# Fitting an antibody to the aromatic face of a cold-shock domain

Exposed phenylalanine rings interspersed with charged side chains pose a mixed chemical problem. A binder must cover the greasy rings while leaving nearby charges either paired or in water. The target here, a CSD domain-containing protein from the DPANN group, presents such a surface, and the binder is an antibody Fv. All structures and binding effects below are predicted; none are measured.

Target sequence: MKGTVKFFNEGKGFGFIAGEDGKEYFVHKSGLKEGVTLNENDAVTFDVEEGDRGPKAANVAKEGSEAAPKSSEDKPKDPE

Starting binder: VH: QVQLQESGPGLVKPSQTLSLTCSFSGFSLNSKHQKLGWIRQPSGKGLEWLAYIDYNDETYYNPSLKSRLTISKDTSKNQVSLKITSVTAADTAVYFCARKEDILTDYWGQGTLVTVSS VL: DIQMTQSTSSLSASVGDRVTITCRASQRIGNRLAWYQQKPGKAVKLLIYYAGYLDSGVPSRFSGSGSGTDYTLTISSLQQEDFATYFCQQSYTTNITFGQGTKLEIK

Folding the sequences together gives this model.
């Protein structure tokens, strides 16, 4: 699912994502992909997980600043 | 380290204006995530939120008390102040300064007791 | 306004006990619920936010659970320093409201 970061509080490790479906999703720092940092208004992709406290965002990654995610080709970039 | 310190008059007579000051340190109240304000606790009763002010001087008041409350900020002194007009015995409480970080009230002062008595 | 009810005002327990404190909201609050610890003469301490996430530095013996209108705070093995008053708070509305508190006393 695609969405836009409403806010993410780095100090507390949580935030909310406005999904394309019009719903708001809780995101904890543990639900971010490795190395991901979120800022307000970042475009993201995420999975919806069922949790004890309702649905939350998981596997959150920024939408690429370069190639659009609609490409099916996923060629590895330089290993630098 | 975040620290909040309340200062108040201790005793106020009915019908007077109660003035409170919160001195803060360990942050600058310059983030859109942060509001600073006041919560009170009458003896043997629950907590009641009064007011917040944000980094951009927007003010937020408890609707049931709004007509009597004024919150203000002095960034040069790292202080936030609350005034409550026309006090009665019902305003006797411990008054806490508190910081709201997004949806969380994550830091509190130790509180200052204010008694409204003739 | 959203009323927060802690049906137990006082609870007696011994060190090592498992303790559960309950909080009920007058409507669904979407897990926008926090738990606080209050000791006399001390600053109030945030324990848990969004119903179940521990604030930094809070011992793992504290846990939160619940959804909708019914929420709980659990202390899995009570320590001497845990004798205090515990409050729940909703942040679903801008007019935030608190439970009346549950005082946890030594037996």
């Amino acid at each position: 699912m695609k969405g836009t970061v409403k806010f993410f509080n780095e100090g507390k490790g949580f935030g909310f994502i406005a999904g394309e479906d019009g719903k708001e999703y809780f995101v904890h720092k543990s639900g971010l992909k490795e190395g991901v940092t979120l800022n307000e208004n970042d475009a993201v992709t995420f999975d919806v997980e069922e949790g004890d406290r309702g649905p939350k965002a998981a596997n959150v990654a920024k939408e690429g600043s370069e190639a659009a995610p609609k490409s099916s080709e996923d060629k590895p970039k330089d290993p630098e | 380290q975040v620290q909040l310190q309340e200062s108040g008059p201790g005793l106020v007579k009915p019908s007077q204006t109660l003035s409170l000051t919160c001195s803060f340190s360990g942050f600058s109240l310059n983030s859109k995530h942060q509001k600073l304000g006041w919560i009170r606790q009458p003896s043997g009763k629950g907590l009641e939120w009064l007011a917040y002010i944000d980094y951009n001087d927007e003010t937020y008041y408890n609707p049931s008390l709004k007509s009597r409350l004024t919150i203000s900020k002095d960034t040069s002194k790292n202080q936030v102040s609350l005034k409550i007009t026309s006090v009665t015995a019902a305003d006797t409480a411990v008054y806490f300064c508190a910081r709201k970080e997004d949806i969380l009230t994550d830091y509190w002062g130790q509180g200052t007791l204010v008694t409204v008595s003739s | 306004d959203i009323q927060m009810t802690q049906s137990t005002s006082s609870l007696s327990a011994s060190v090592g006990d498992r303790v559960t404190i309950t909080c009920r909201a007058s409507q669904r609050i979407g897990n926008r619920l926090a738990w606080y610890q209050q000791k006399p003469g001390k600053a109030v301490k945030l324990l848990i936010y969004y119903a179940g996430y521990l604030d930094s530095g809070v011992p793992s013996r504290f846990s939160g659970s619940g959804s909708g209108t019914d929420y709980t705070l659990t202390i899995s093995s009570l320590q001497q320093e845990d004798f205090a008053t515990y409050f729940c708070q909703q942040s679903y509305t801008t007019n935030i409201t608190f439970g009346q508190g549950t005082k946890l006393e030594i037996k």

Binder residues carry H: or L: for the heavy or light chain, and target residues have no prefix. Numbering runs sequentially along each chain and follows no antibody scheme.

At the start, the CDR-H3 loop and light-chain tyrosines cover much of the patch formed by Phe7, Phe14, Phe16 and Phe26, while H:Asp106 and L:Asp55 pair with Lys12. Each variant is compared with the parent sequence, meaning the best design so far.

## H:L104V

With H:L104V introduced, predicted affinity holds steady. Leucine in this CDR-H3 position rests against Lys12 and Phe14, which the shorter valine only grazes. H:Asp102 picks up contact with Phe14, perhaps compensating. The parent sequence keeps leucine.

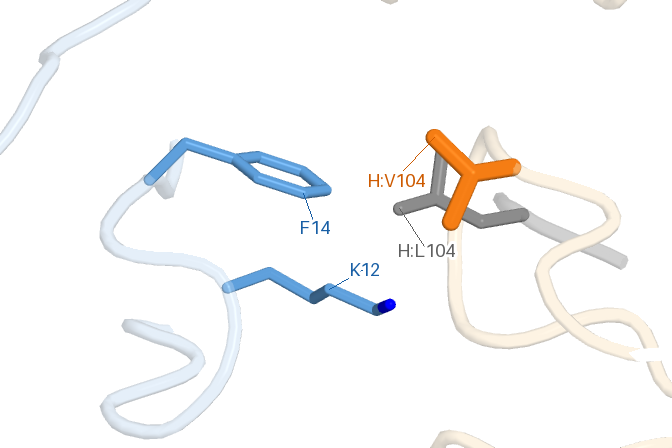
H:L104V beside Lys12 and Phe14, with the old side chain gray, the new one orange and target residues blue. Each close-up shows one of several predicted models, with close polar atoms joined by dashes; only those that persist from model to model count as bonds in the text.

## H:D106Y

The H:D106Y variant's computed affinity seems about the same as the parent's. Tyrosine gives up this CDR-H3 aspartate's salt bridge to Lys12 and finds no lasting partner, and H:Glu101 stops packing against Asn9. The bridge appears dispensable, but the mutation is not kept.

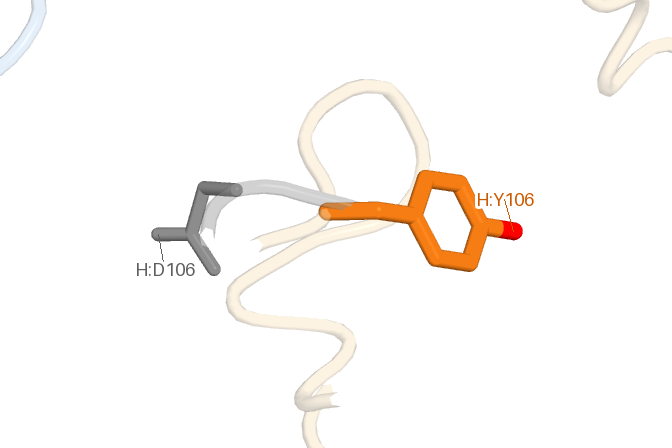
H:D106Y, with the old binder overlaid on the new pose and no target residue near enough to draw.

## H:D106Q

The same position receives H:D106Q, and the predicted outcome is little change. Neutral glutamine still lies against Lys12 but cannot form a salt bridge. Elsewhere, L:Tyr49 reaches Phe26 and H:Asp102 loses its hydrogen bond to Asn9. Aspartate stays.

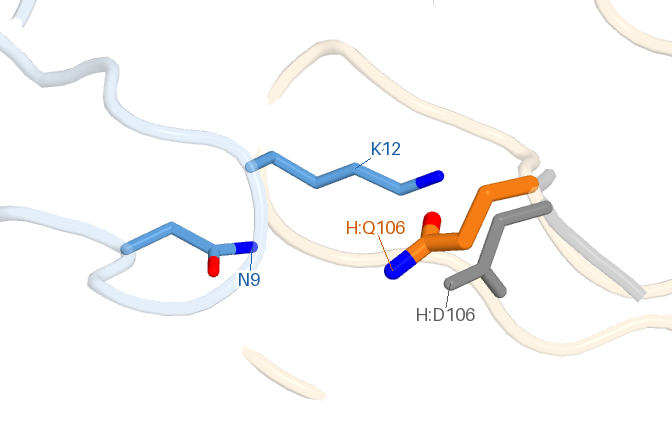
H:D106Q with Asn9 and Lys12.

## L:Y49R

With L:Y49R installed, the antibody is expected to be a weaker binder. This framework tyrosine lies against Phe14 and hydrogen-bonds to the Lys12 backbone. The arginine variant has no reliable modelled pose, so its contacts are unknown. Losing the ring and adding positive charge near a lysine could both hurt, and tyrosine stays.

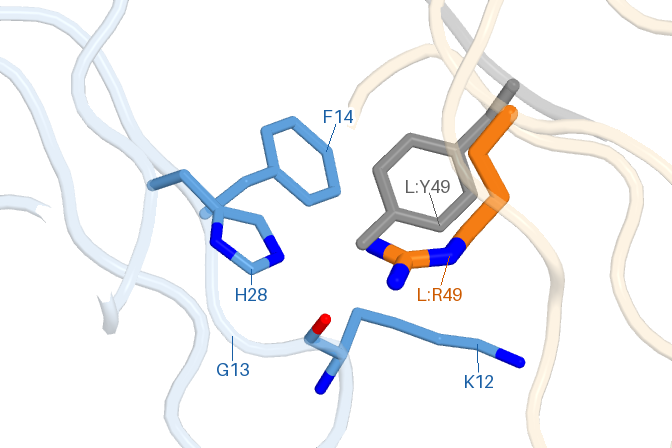
L:Y49R overlaid on the parent's pose, with Lys12, Gly13, Phe14 and His28.

## H:D106E and L:Y49E

With H:D106E and L:Y49E introduced together, predicted affinity falls sharply. Both original residues contact Lys12, but the variant cannot be placed with confidence. Since H:106 tolerates other changes, the missing tyrosine is the likelier cause, although this pair cannot establish that. Neither is kept.

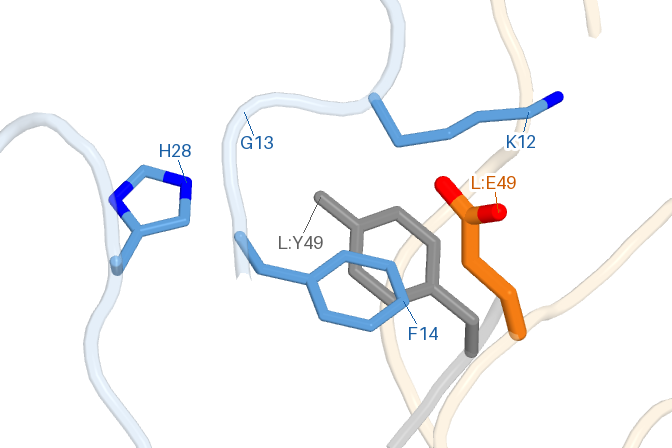
L:Y49E with Lys12, Gly13, Phe14 and His28.

## L:D55N

The L:D55N variant appears to match the parent sequence in computed affinity. Asparagine removes the charge behind this CDR-L2 salt bridge to Lys12 and makes no persistent contact. Lys12 may need only one of its acidic partners. The parent is unchanged.

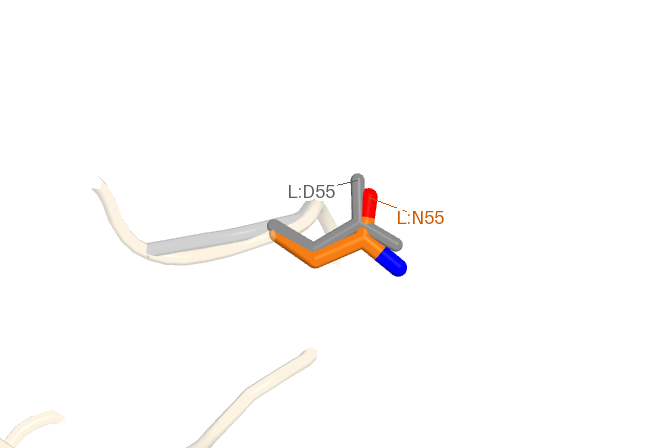
L:D55N, with the old binder overlaid on the new pose and no target residue within drawing range.

## H:E101L

CDR-H3 receives H:E101L, and the result is an improvement in predicted binding. Glutamate touches and hydrogen-bonds to Asn9, whereas leucine nestles against Phe7, Asn9 and Lys12. A nonpolar side chain plausibly suits the ring and lysine's hydrocarbon stem better.

Nearby, H:His33 gains a hydrogen bond to Glu40, H:Asp102 loses its bond to Asn9, and H:Leu104 leaves Lys12. This variant becomes the parent sequence.

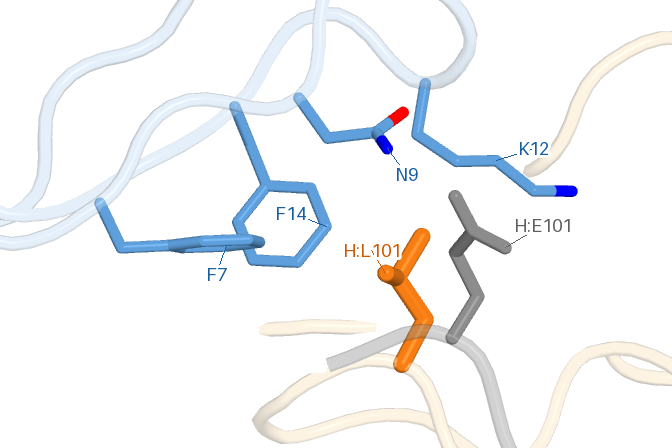
H:E101L among Phe7, Asn9, Lys12 and Phe14.

## H:L101G

With H:L101G in place, the binder is predicted to be inferior. Glycine has no side chain to reach Phe7, Asn9 or Lys12, and the H:His33 bond to Glu40 disappears too. This suggests that leucine's packing has value beyond removing glutamate's charge. Leucine stays.

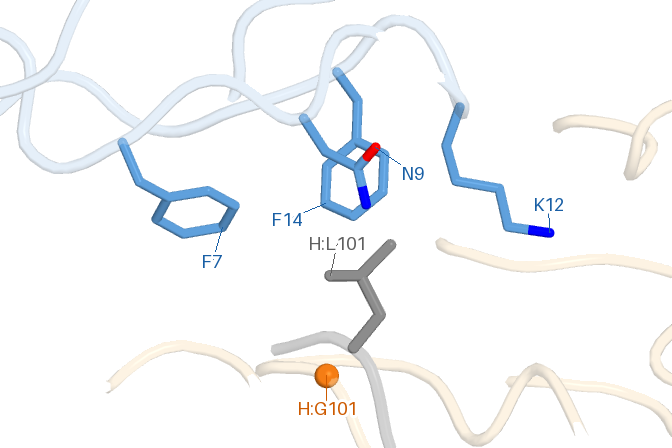
H:L101G with Phe7, Asn9, Lys12 and Phe14.

## L:Y49H and L:Y53Q

When L:Y49H and L:Y53Q are introduced, modelled affinity drops steeply. In the parent, L:Tyr49 covers Phe14 while L:Tyr53 of CDR-L2 meets Phe26 and His28. Smaller, more polar replacements may cover these rings poorly, but no trustworthy pose emerges and their effects cannot be separated. Both tyrosines stay.

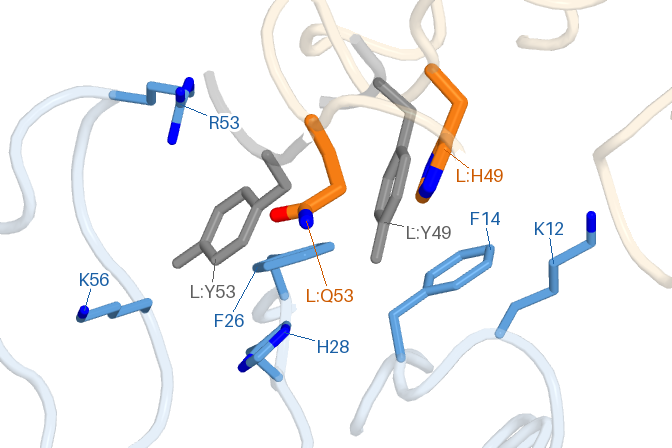
L:Y49H and L:Y53Q with target residues including Phe14, Phe26 and His28.

## L:Y49R and L:D55I

For the variant combining L:Y49R and L:D55I, computed affinity is far lower than the parent's. The mutations remove the ring against Phe14 and the groups bonding to Lys12's backbone and charge, and the new contacts are too uncertain to describe. L:Y49R is unfavorable alone in the earlier parent, but isoleucine's share is unclear. Both are discarded.

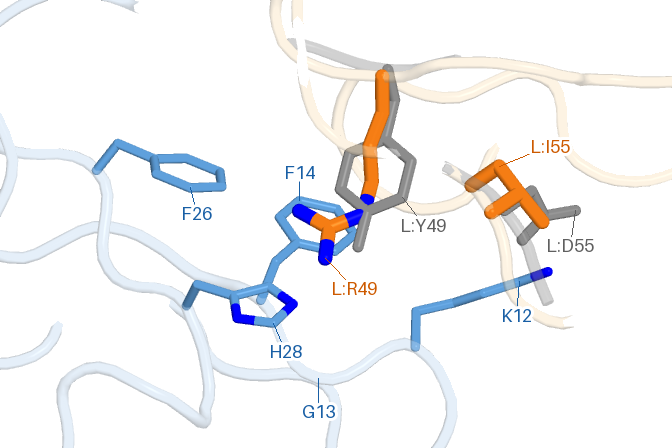
L:Y49R and L:D55I overlaid on the parent's pose, with Lys12, Gly13, Phe14, Phe26 and His28.

## H:S28L

CDR-H1 receives H:S28L, and predicted binding is essentially unchanged. Neither serine nor leucine engages the target consistently, so the added hydrophobic surface probably has nothing to cover. Serine stays.

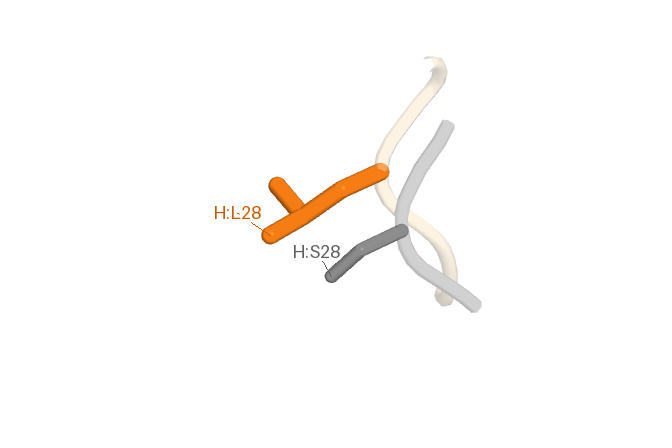
H:S28L, with no target residue close enough to show.

## H:Q34I and L:G52E

With H:Q34I and L:G52E installed, the antibody is expected to be a better binder. H:34, in CDR-H1, has no stable target contact before or after. In CDR-L2, glycine only brushes Arg53, whereas glutamate forms salt bridges with Arg53 and Lys56.

The binder also shifts. L:Arg28 pairs with Asp52, H:Asp102 meets Phe16 and H:Leu104 returns to Lys12, while L:Tyr50 leaves Phe16 and L:Asn31 loses its bond to the Arg53 backbone. Charge pairing is an appealing explanation, but neither mutation is tested alone. Both enter the parent sequence.

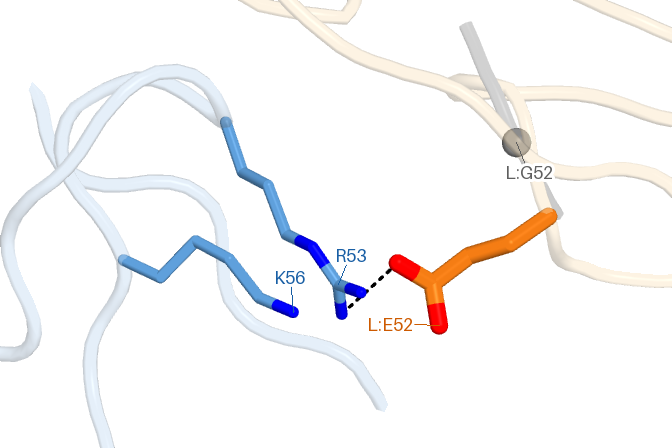
L:G52E with Arg53 and Lys56.

## H:D102E

With H:D102E introduced, predicted affinity rises. This CDR-H3 aspartate touches Phe7, Phe14 and Phe16. Glutamate, one methylene longer, keeps only Phe7 and Phe14, and H:Leu101 loses contact with Lys12. The contacts do not explain the gain. The mutation is carried forward.

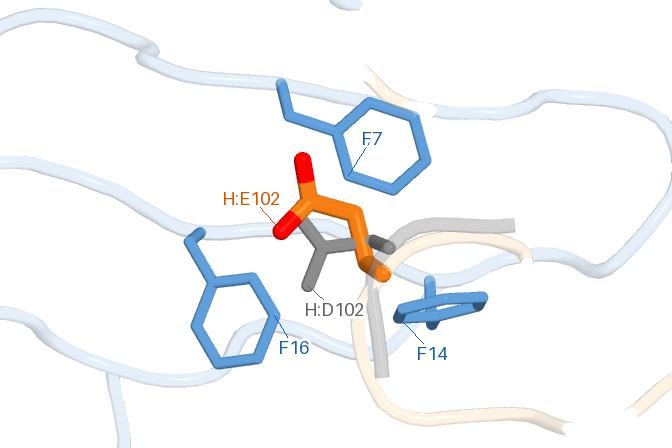
H:D102E beside Phe7, Phe14 and Phe16.

## H:I34T

The H:I34T variant's modelled affinity looks level with the parent's. Neither isoleucine nor the more polar threonine holds a contact with the target, suggesting that isoleucine is not specifically required. It nevertheless stays.

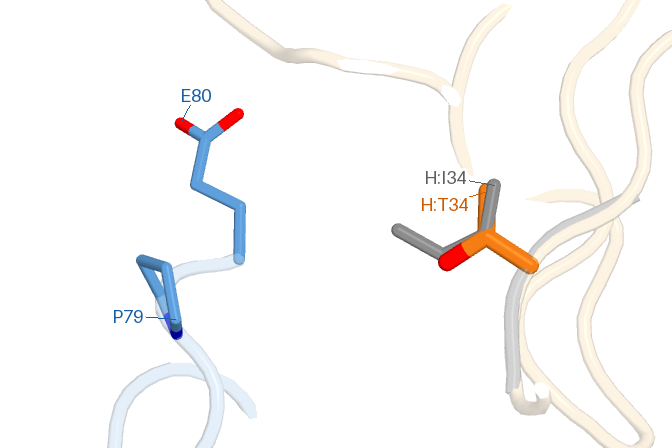
H:I34T with Pro79 and Glu80.

## H:H33V

CDR-H1 receives H:H33V, and the predicted outcome is a decline. Histidine lies against Phe7 and hydrogen-bonds to Glu40, while valine touches Lys6 and Phe7 but cannot make that bond.

H:Glu102 also moves from Phe14 to Phe16, gaining a salt bridge with Lys6 but approaching the like-charged Glu24. H:Asp106 loses its bridge to Lys12, and L:Arg32 leaves Phe16. The cost may come from the lost bond or this wider rearrangement. Histidine stays.

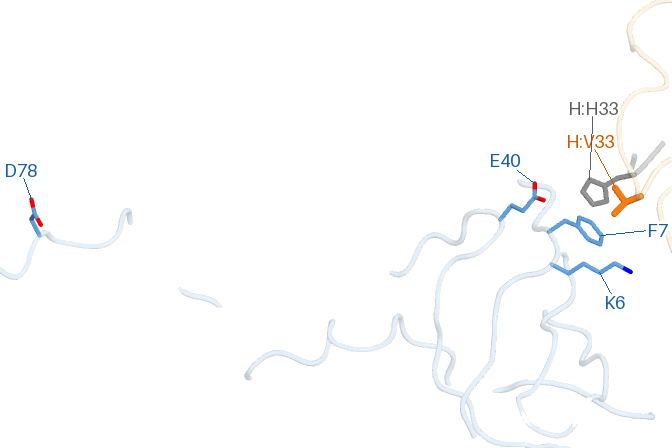
H:H33V with Lys6, Phe7, Glu40 and Asp78.

## What this target wants

The best design carries H:Q34I, H:E101L, H:D102E and L:G52E, and is predicted to bind far better than the starting antibody.

Final sequence: VH: QVQLQESGPGLVKPSQTLSLTCSFSGFSLNSKHIKLGWIRQPSGKGLEWLAYIDYNDETYYNPSLKSRLTISKDTSKNQVSLKITSVTAADTAVYFCARKLEILTDYWGQGTLVTVSS VL: DIQMTQSTSSLSASVGDRVTITCRASQRIGNRLAWYQQKPGKAVKLLIYYAEYLDSGVPSRFSGSGSGTDYTLTISSLQQEDFATYFCQQSYTTNITFGQGTKLEIK

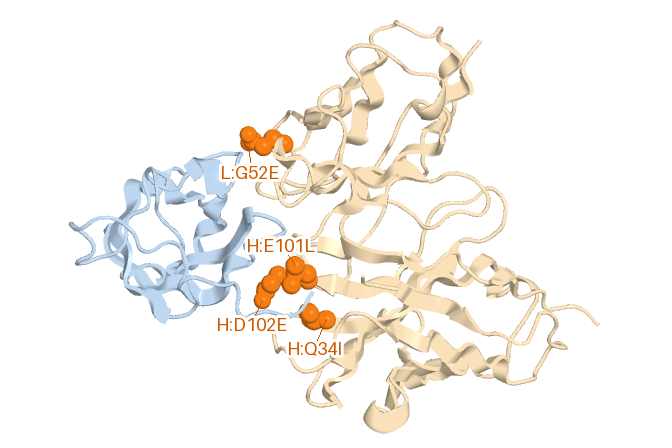
The final complex, with the target pale blue, the binder pale orange and mutated side chains as orange spheres.

The predictions favor aromatic cover for the target's rings: L:Tyr49 on Phe14 and His28, L:Tyr53 on Phe26 and His28, and H:His33 on Phe7. Each also supplies a hydrogen bond. In CDR-H3, they favor nonpolar leucine at H:101 and glutamate over aspartate at H:102, alongside H:Ile103 on Phe16 and H:Leu104 on Phe14.

Around the rings, the favored design pairs opposite charges, including L:Glu52 with Lys56, although that glutamate's separate contribution is unknown. Either salt bridge to Lys12 can be lost alone at little predicted cost.

The changes to avoid are glycine at H:101, valine at H:33 and, above all, replacing L:Tyr49, since every variant lacking that tyrosine is predicted to bind worse.